# Side-chain changes in a nanobody designed against a YbjN domain-containing protein

The target, a YbjN domain-containing protein from Alphaproteobacteria, has the sequence: MSTLLSSVEIRDNNPLDIVERVAGAADIPFERYNEEELLAAHYTGPWCEYEMWFAYSAEVDALEFRCGYDMKVPDERLADIHGLLALINENLWLGHFDLRQDERRPTWRHTFIFRGAPQPAEAQIEDVLGIALQECNRFYPAFQHVIWAGKSPREALDSALFETAGEA

The starting binder is a 114-residue nanobody (VHH): QVQLVESGGGLVQAEGSLRLSCLVSGDLFSSGMLGWYRQAPGKQREFVARILSWGDIKYADSVRGRFTISKDNSKKTLYLQMGSLQPEDTAVYYCRLIYFGDYWGQGTQVTVSS

Predicted complex (target, then binder):
Amino acid sequence: MSTLLSSVEIRDNNPLDIVERVAGAADIPFERYNEEELLAAHYTGPWCEYEMWFAYSAEVDALEFRCGYDMKVPDERLADIHGLLALINENLWLGHFDLRQDERRPTWRHTFIFRGAPQPAEAQIEDVLGIALQECNRFYPAFQHVIWAGKSPREALDSALFETAGEA
Amino acid sequence: QVQLVESGGGLVQAEGSLRLSCLVSGDLFSSGMLGWYRQAPGKQREFVARILSWGDIKYADSVRGRFTISKDNSKKTLYLQMGSLQPEDTAVYYCRLIYFGDYWGQGTQVTVSS
């Protein structure tokens, strides 16, 4: 007797369904593109609008999350932004910031892989969203200091972390 | 404003090849999602392929292994390389961009003769 649980589980266990429930509870209005297996939202942060994406790859059982800043790094600041990314990422315990050359948007990202395991639980999705927002909120001023104030990566990071720590 | 203009459609024999192009005006080419869709006569528009700005690609099962989506950022052009074409691939092919807005081209006709 074939198990009906396998067919029901497959239909009901799209990880994007879980993301939508979690995001709905957090009032993050993702728009869903079903055939594309994609969720997209804007989120208003303290500094700028964040661009949030979830992409599900059923072929490899992976769920990718991205949270990007509303900014574009100019060519003349790329080397310093690369230096800043290295310094910021030393301070991260989950995910990382990167910069795609063709987009020039600093982005925090994290990918769940779960082939041979259960898809991500609601709590894991909640944690990734919360951590992403915390880290994006925390480090945005460092990116701004390099791009618009012309500071070195170390100066920009120290200024951003000192001001935040000193206000506690 | 964002405009999408498809080209490269035409008549081709079965087992033949075509390359479709979609030129995207404006600054959104490197953001979000770019995709190809198609609509055969009397049928609903269906998903063919998409590429996310960071390179992740998905194909519809019906075209996997025969079609290849790609893009050229310098030319702001999305491509669909179609191989091993069959009469069932006959449709109007549409380019789409999704970036907190939904943009469609006017389509290009592909006809595959048996």
């Amino acid at each position: 007797m074939s198990t009906l649980l396998s067919s029901v589980e497959i239909r009901d266990n799209n990880p994007l369904d879980i993301v939508e429930r979690v995001a709905g509870a957090a009032d993050i209005p993702f728009e869903r593109y079903n055939e594309e297996e994609l969720l997209a939202a804007h989120y208003t942060g303290p500094w700028c609008e964040y661009e949030m994406w979830f992409a599900y790859s059923a072929e490899v059982d992976a769920l990718e999350f991205r949270c990007g800043y509303d900014m574009k790094v100019p060519d003349e600041r790329l080397a310093d932004i690369h230096g800043l990314l290295a310094l910021i990422n030393e301070n991260l315990w989950l995910g990382h910031f990167d910069l795609r050359q063709d987009e020039r948007r600093p982005t925090w990202r994290h990918t769940f892989i779960f082939r041979g395991a259960p898809q991500p639980a609601e709590a894991q999705i909640e944690d990734v969203l919360g951590i992403a927002l915390q880290e994006c909120n925390r480090f945005y001023p460092a990116f701004q200091h390099v791009i618009w104030a012309g500071k070195s990566p170390r100066e920009a990071l120290d200024s951003a972390l000192f001001e935040t720590a000193g206000e506690a | 404003q964002v405009q999408l203009v498809e080209s490269g459609g035409g008549l081709v024999q079965a087992e033949g090849s075509l390359r479709l192009s979609c030129l995207v005006s404006g600054d959104l080419f490197s953001s979000g999602m770019l995709g190809w869709y198609r609509q055969a006569p009397g049928k609903q528009r269906e998903f063919v392929a998409r590429i996310l700005s960071w390179g992740d690609i998905k194909y519809a099962d019906s075209v996997r292994g025969r079609f290849t989506i790609s893009k050229d950022n310098s030319k702001k052009t999305l491509y669909l390389q179609m191989g091993s074409l069959q009469p069932e691939d006959t449709a109007v092919y549409y380019c789409r961009l999704i970036y907190f807005g939904d943009y469609w081209g006017q389509g290009t006709q592909v006809t595959v003769s048996s």

Residues are numbered sequentially along each chain, without an antibody numbering scheme. All structures and effects on binding described here are computed rather than measured.

The target site spans strand residues, including Y33, L38, H42, E51 and W53, the helical E35 and E36, and loop residues such as D70, R100, D102, E103 and R105. It is largely acidic, with some hydrophobic and basic groups. The nanobody meets it with all three CDR loops and part of its framework. Binder Y37, F47, R50 and R96 surround target E36, while binder W54 lies against target W53, E64, R66 and R100. Each step is compared with the working design, the best one up to that point.

## Step 1: F100Y

F100Y, in CDR3, is predicted to be tolerated, with binding about the same. The phenylalanine rests against target A40, A41, H42 and E51. Tyrosine keeps H42 and E51, trades the alanines for E49 and D70, and hydrogen-bonds to the target backbone at E49 and E51. The new polar contacts may only repay the cost of removing water from the hydroxyl. F100 stays.

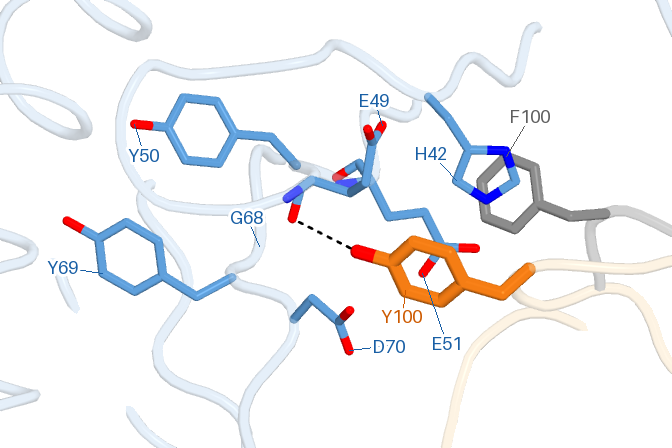
F100Y near target H42, E49, E51 and D70, with the old side chain in gray, the new one in orange and target residues in blue. Only one of the repeated predictions is pictured each time, with dashes for its possible hydrogen bonds; the text follows the consensus of the predictions, so the two can differ.

## Step 2: G32R

With G32R, in CDR1, the binder is predicted to bind more weakly. Glycine only grazes target W53. Arginine forms a salt bridge with target E51 but brings its positive charge close to target R105, which loses its hydrogen bond to binder Y99. Repulsion may contribute, as may the loss of glycine's small size and flexibility. The change is dropped.

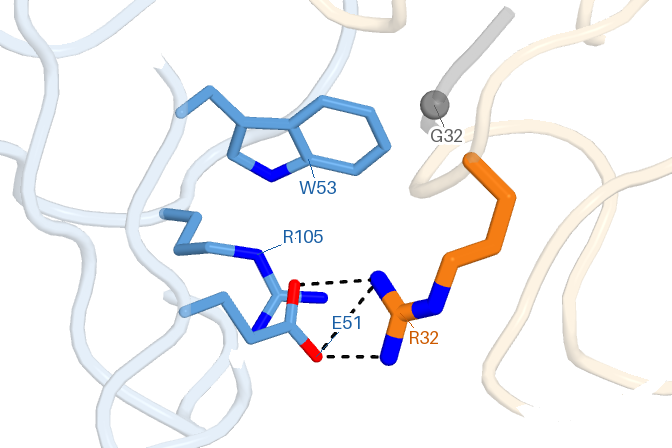
G32R with target E51, W53 and R105.

## Step 3: S53N

S53N, in CDR2, leaves computed binding essentially unchanged. Both residues hydrogen-bond to target R100 through their own backbone, and asparagine adds a hydrogen bond to target E103. Such a bond may be worth little more than the bonds to water it replaces. The working design keeps serine.

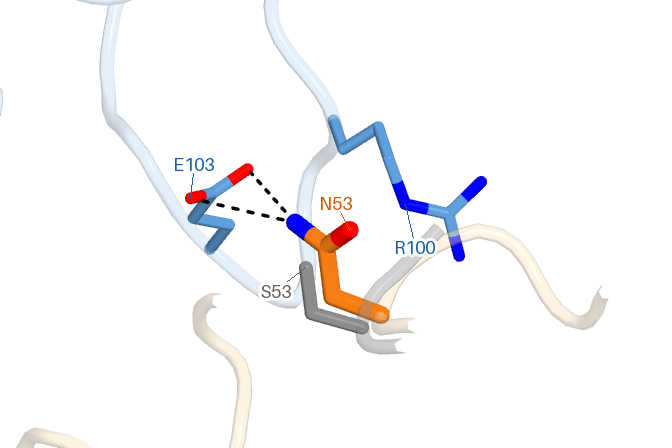
S53N with target R100 and E103.

## Step 4: R96E

R96E, in CDR3, is predicted to be severely damaging. The arginine forms a salt bridge with target E36, and with glutamate in its place the binder can no longer be placed reliably on the target. The likely cause is that an attraction becomes a repulsion between neighbouring carboxylates. R96 is retained.

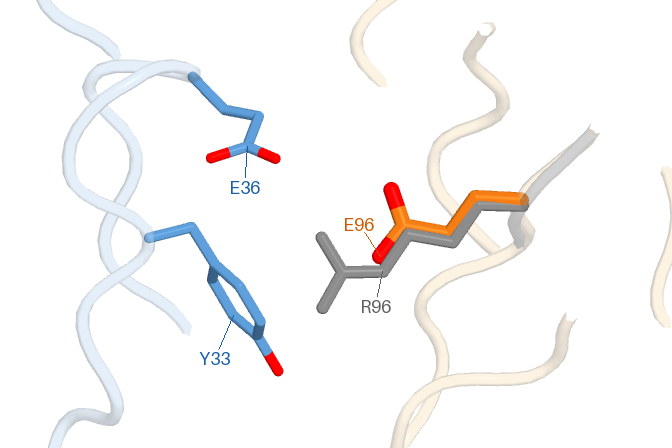
R96E near target Y33 and E36, with the variant laid onto the earlier design's pose.

## Step 5: S31T

S31T, in CDR1, comes out level in the prediction. Serine sits at the fringe of target E103 and R105, and the slightly larger threonine makes closer contact with E103. Elsewhere, binder K58 loses contact with target E36. These small adjustments bring no net benefit, and the change is not adopted.

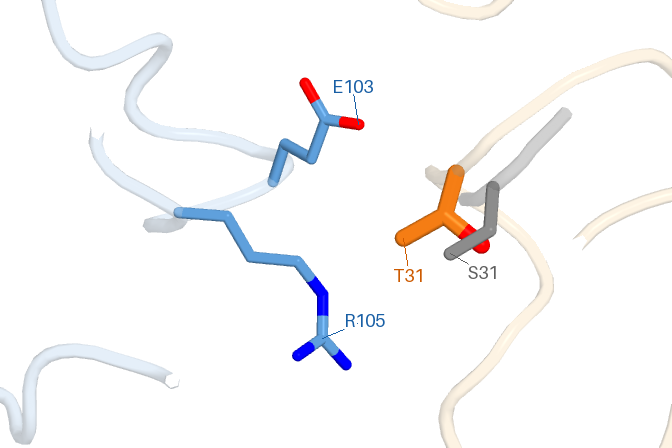
S31T with target E103 and R105.

## Step 6: L52K

Computed binding goes down with L52K, in CDR2. Leucine makes a hydrophobic contact with target L38, whereas lysine hydrogen-bonds to the target backbone at E36, E37 and Y56, and the whole binder shifts. Binder D27 gains a salt bridge with target K72, but binder S53 loses its bond to target R100. A charged group seems a poor exchange for the leucine pairing, even on an acidic surface. L52 remains.

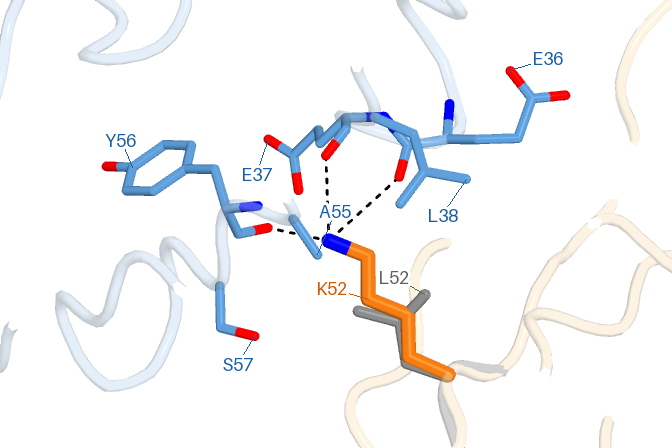
L52K near target E36, E37, L38 and Y56, with the old binder laid onto the new pose.

## Step 7: G32L

G32L underperforms in silico. Leucine turns glycine's marginal contact with target W53 into real packing, and binder K58 gains contacts with target E35. These gains do not explain the decline. Since leucine is uncharged, repulsion cannot be the general problem at this position, and glycine is kept.

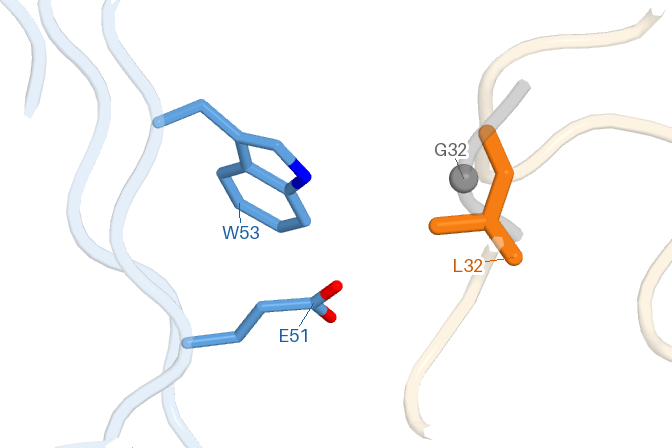
G32L with target E51 and W53.

## Step 8: R50K

The R50K variant, altered at the start of CDR2, is predicted to bind far more weakly. Arginine lies against target E36 and hydrogen-bonds to its backbone, while the lysine variant yields no trustworthy binding arrangement. Charge is conserved, so the reach and hydrogen-bonding geometry of arginine's flat guanidinium group probably matter. The change is rejected.

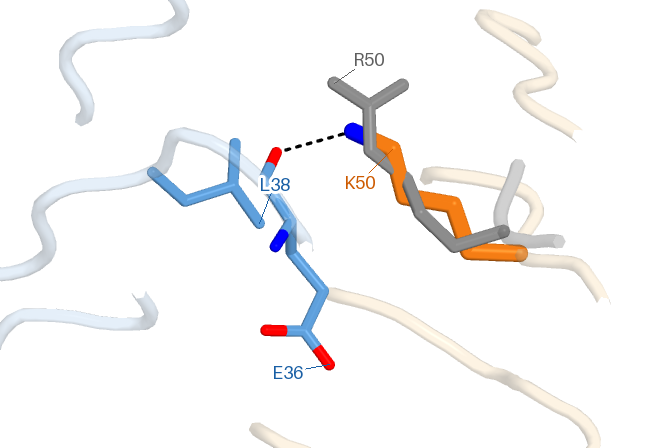
R50K with target E36 and L38.

## Step 9: G32S

G32S comes out behind in the prediction. Glycine's faint contact with target W53 gives way to a serine with no persistent partner on the target, so the contacts offer little explanation. That so small a side chain carries a cost suggests that CDR1 needs glycine's backbone freedom, or has no room here. G32 stays.

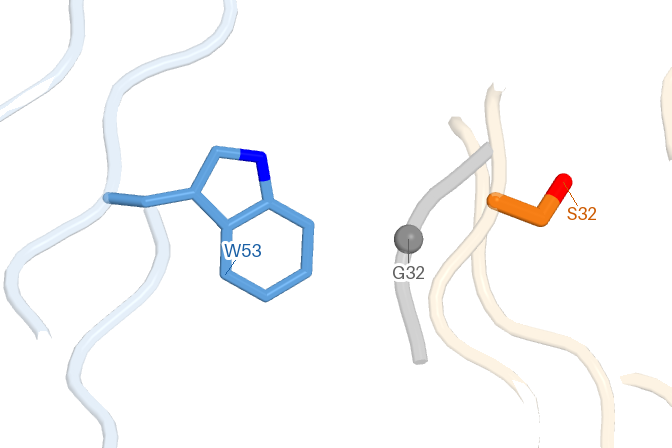
G32S with target W53.

## Step 10: G32Y

With G32Y, computed binding goes down. Tyrosine touches far more than glycine does, lying against target E51, W53 and R105 and hydrogen-bonding to R105. However, binder W54 loses contact with target W53, and binder Y99 with target E51. The ring may displace its neighbours, but the decline shared by charged, aliphatic, small polar and aromatic replacements points to a need for glycine itself. The change is dropped.

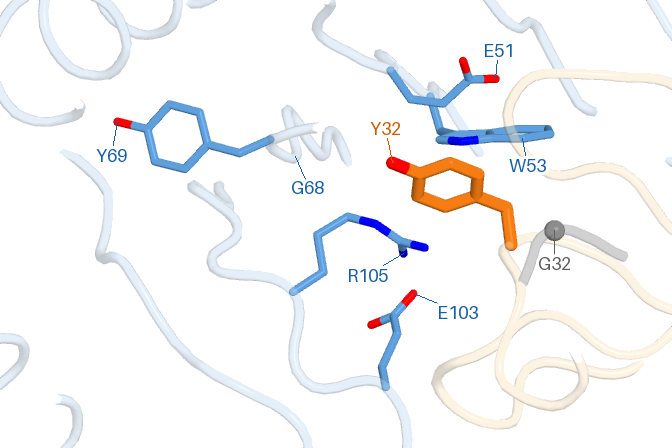
G32Y with target E51, W53, E103 and R105.

## Step 11: I98G

I98G, in CDR3, is predicted to be damaging. Isoleucine rests against the ring of target Y33, whereas glycine hardly reaches target Y33 or W53. Binder M33 picks up a contact with target Y33, but apparently cannot make up for the missing hydrophobic surface. A more flexible loop may add to the cost. I98 is retained.

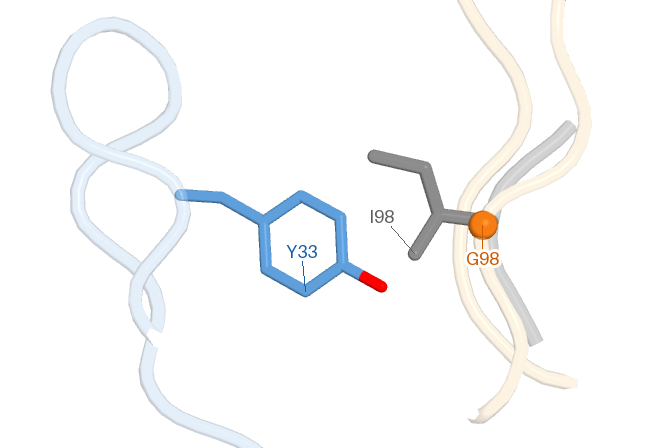
I98G with target Y33.

## Step 12: S31R

With S31R, the binder is predicted to bind more tightly. Where serine only brushes target E103 and R105, arginine lies along E103 and forms salt bridges with it and with target E51. It also approaches the like-charged target R105, which loses its hydrogen bond to binder Y99. Those same drawbacks accompany G32R, but position 31 appears able to deliver a long, positive side chain to the glutamates while leaving the glycine intact. S31R enters the working design.

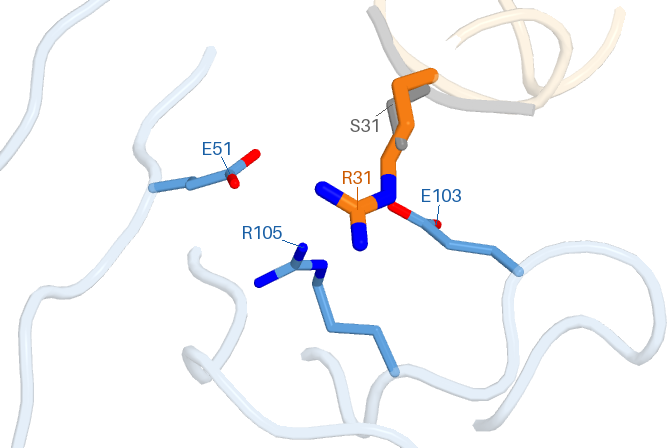
S31R with target E51, E103 and R105.

## Step 13: F100K

F100K outperforms the working design in silico. Lysine gives up the ring's contacts with target A40, A41, E51 and W53, stays against target H42, and forms a salt bridge with target D70. Nearby, binder R31 loses its salt bridge with target E51 and bonds to the backbone of target M71, while binder S53 gains a hydrogen bond to target E103. Given that tyrosine reaches D70 without benefit, the complementary charge is a plausible source of the gain. F100K is carried forward alongside S31R.

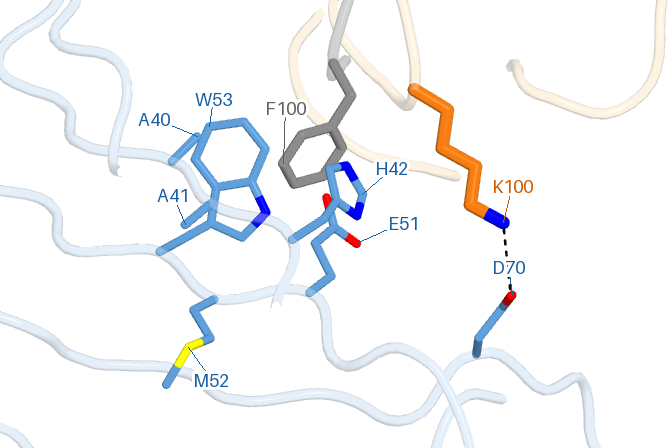
F100K with target A40, A41, H42, E51, W53 and D70.

## Step 14: I98V

I98V is predicted to be tolerated, with no clear movement either way. Valine is one carbon shorter than isoleucine but still lies against target Y33. Together with the glycine result, this suggests that a modest branched hydrophobic side chain is enough. The working design keeps isoleucine.

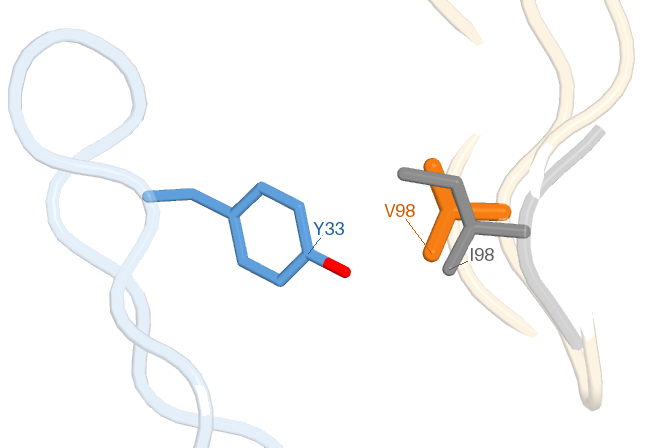
I98V with target Y33.

## Step 15: F29L

F29L, in CDR1, is predicted to be advantageous. Neither phenylalanine nor leucine makes lasting contact with the target. Binder D27 gains a salt bridge with target K72, while hydrogen bonds are lost from binder R31 to target M71 and from binder N73 to target D102. The smaller side chain may let CDR1 settle differently, although the contacts alone do not establish why this helps. F29L joins S31R and F100K in the working design.

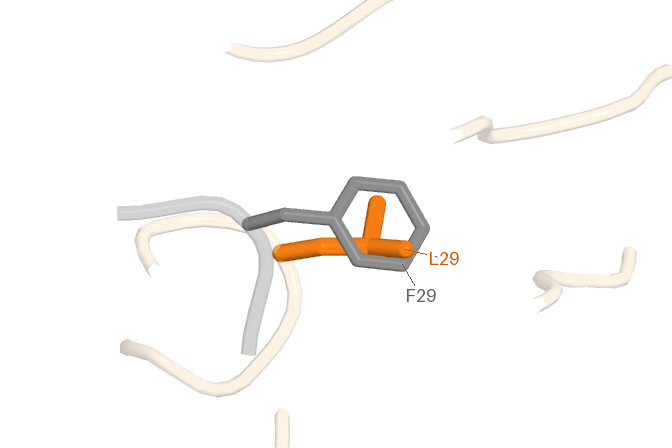
F29L, with no target residue close enough to be drawn.

## Step 16: I98V

I98V, now made with L29 present, again leaves computed binding about where it was. Valine preserves the contact with target Y33, and binder Y99 regains a hydrogen bond to target R105 without a discernible benefit. Isoleucine stays.

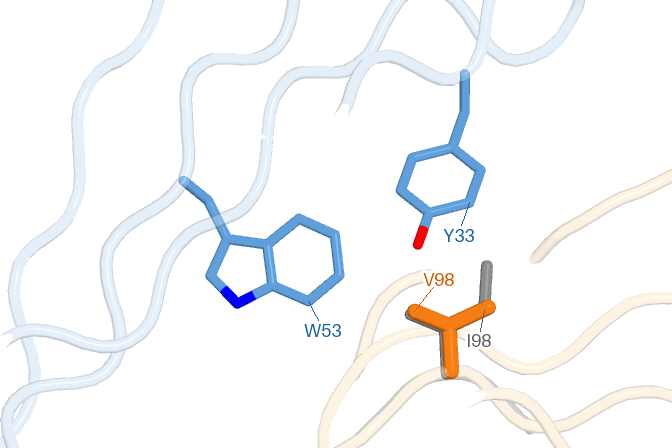
I98V with target Y33 and W53.

## Step 17: R50H

R50H comes out behind in the prediction. Histidine keeps arginine's contacts with target E36 and L38 but lacks its hydrogen bond to the E36 backbone. More distant interactions also lapse, including those of binder S30 with target D102 and binder K100 with the backbone of target H42. As with lysine, the inference is that arginine's geometry helps seat the whole binder. R50 is retained.

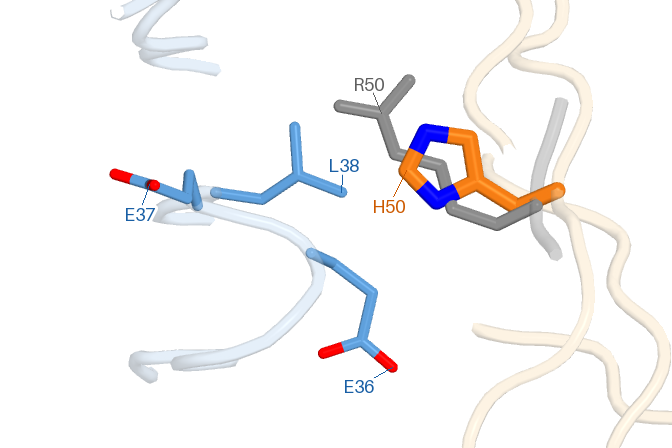
R50H with target E36, E37 and L38.

## The resulting design: F29L+S31R+F100K

The best design overall combines these three changes and is predicted to bind far more tightly than the starting nanobody, with a confidently modelled interface.

Its sequence is: QVQLVESGGGLVQAEGSLRLSCLVSGDLLSRGMLGWYRQAPGKQREFVARILSWGDIKYADSVRGRFTISKDNSKKTLYLQMGSLQPEDTAVYYCRLIYKGDYWGQGTQVTVSS

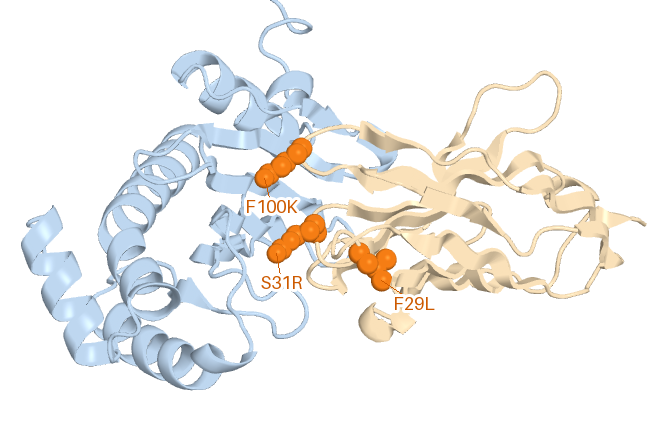
The whole final complex, with the target in pale blue, the binder in pale orange and the side chains that differ from the start as orange spheres.

## What the predictions favor against this target

The interface appears to be anchored at target E36. The predictions favor arginine at binder position 96 for the salt bridge, and arginine specifically at position 50 for the bond to the E36 backbone. Binder Y37 and F47 complete this cluster, and binder W54 covers target W53, E64, R66 and R100, though these three binder residues are not tested by any change.

Hydrophobic target residues call for hydrophobic partners: leucine at binder position 52 against target L38, and isoleucine or valine at position 98 against target Y33. Positive side chains are favored at position 100, where lysine pairs with target D70, and at position 31. In the final model, binder R31 bonds to the backbone of target E103 and no longer forms its earlier salt bridges, so its exact role is less certain. Leucine is preferred to phenylalanine at binder position 29, probably through an indirect effect on CDR1.

The predictions argue against replacing binder G32 or R50, reversing the charge at position 96, putting lysine at position 52, or removing the side chain at position 98. Extra hydrogen bonds or packing alone do not reliably improve computed binding, and added positive charge helps on this acidic surface only where the binder can accommodate it.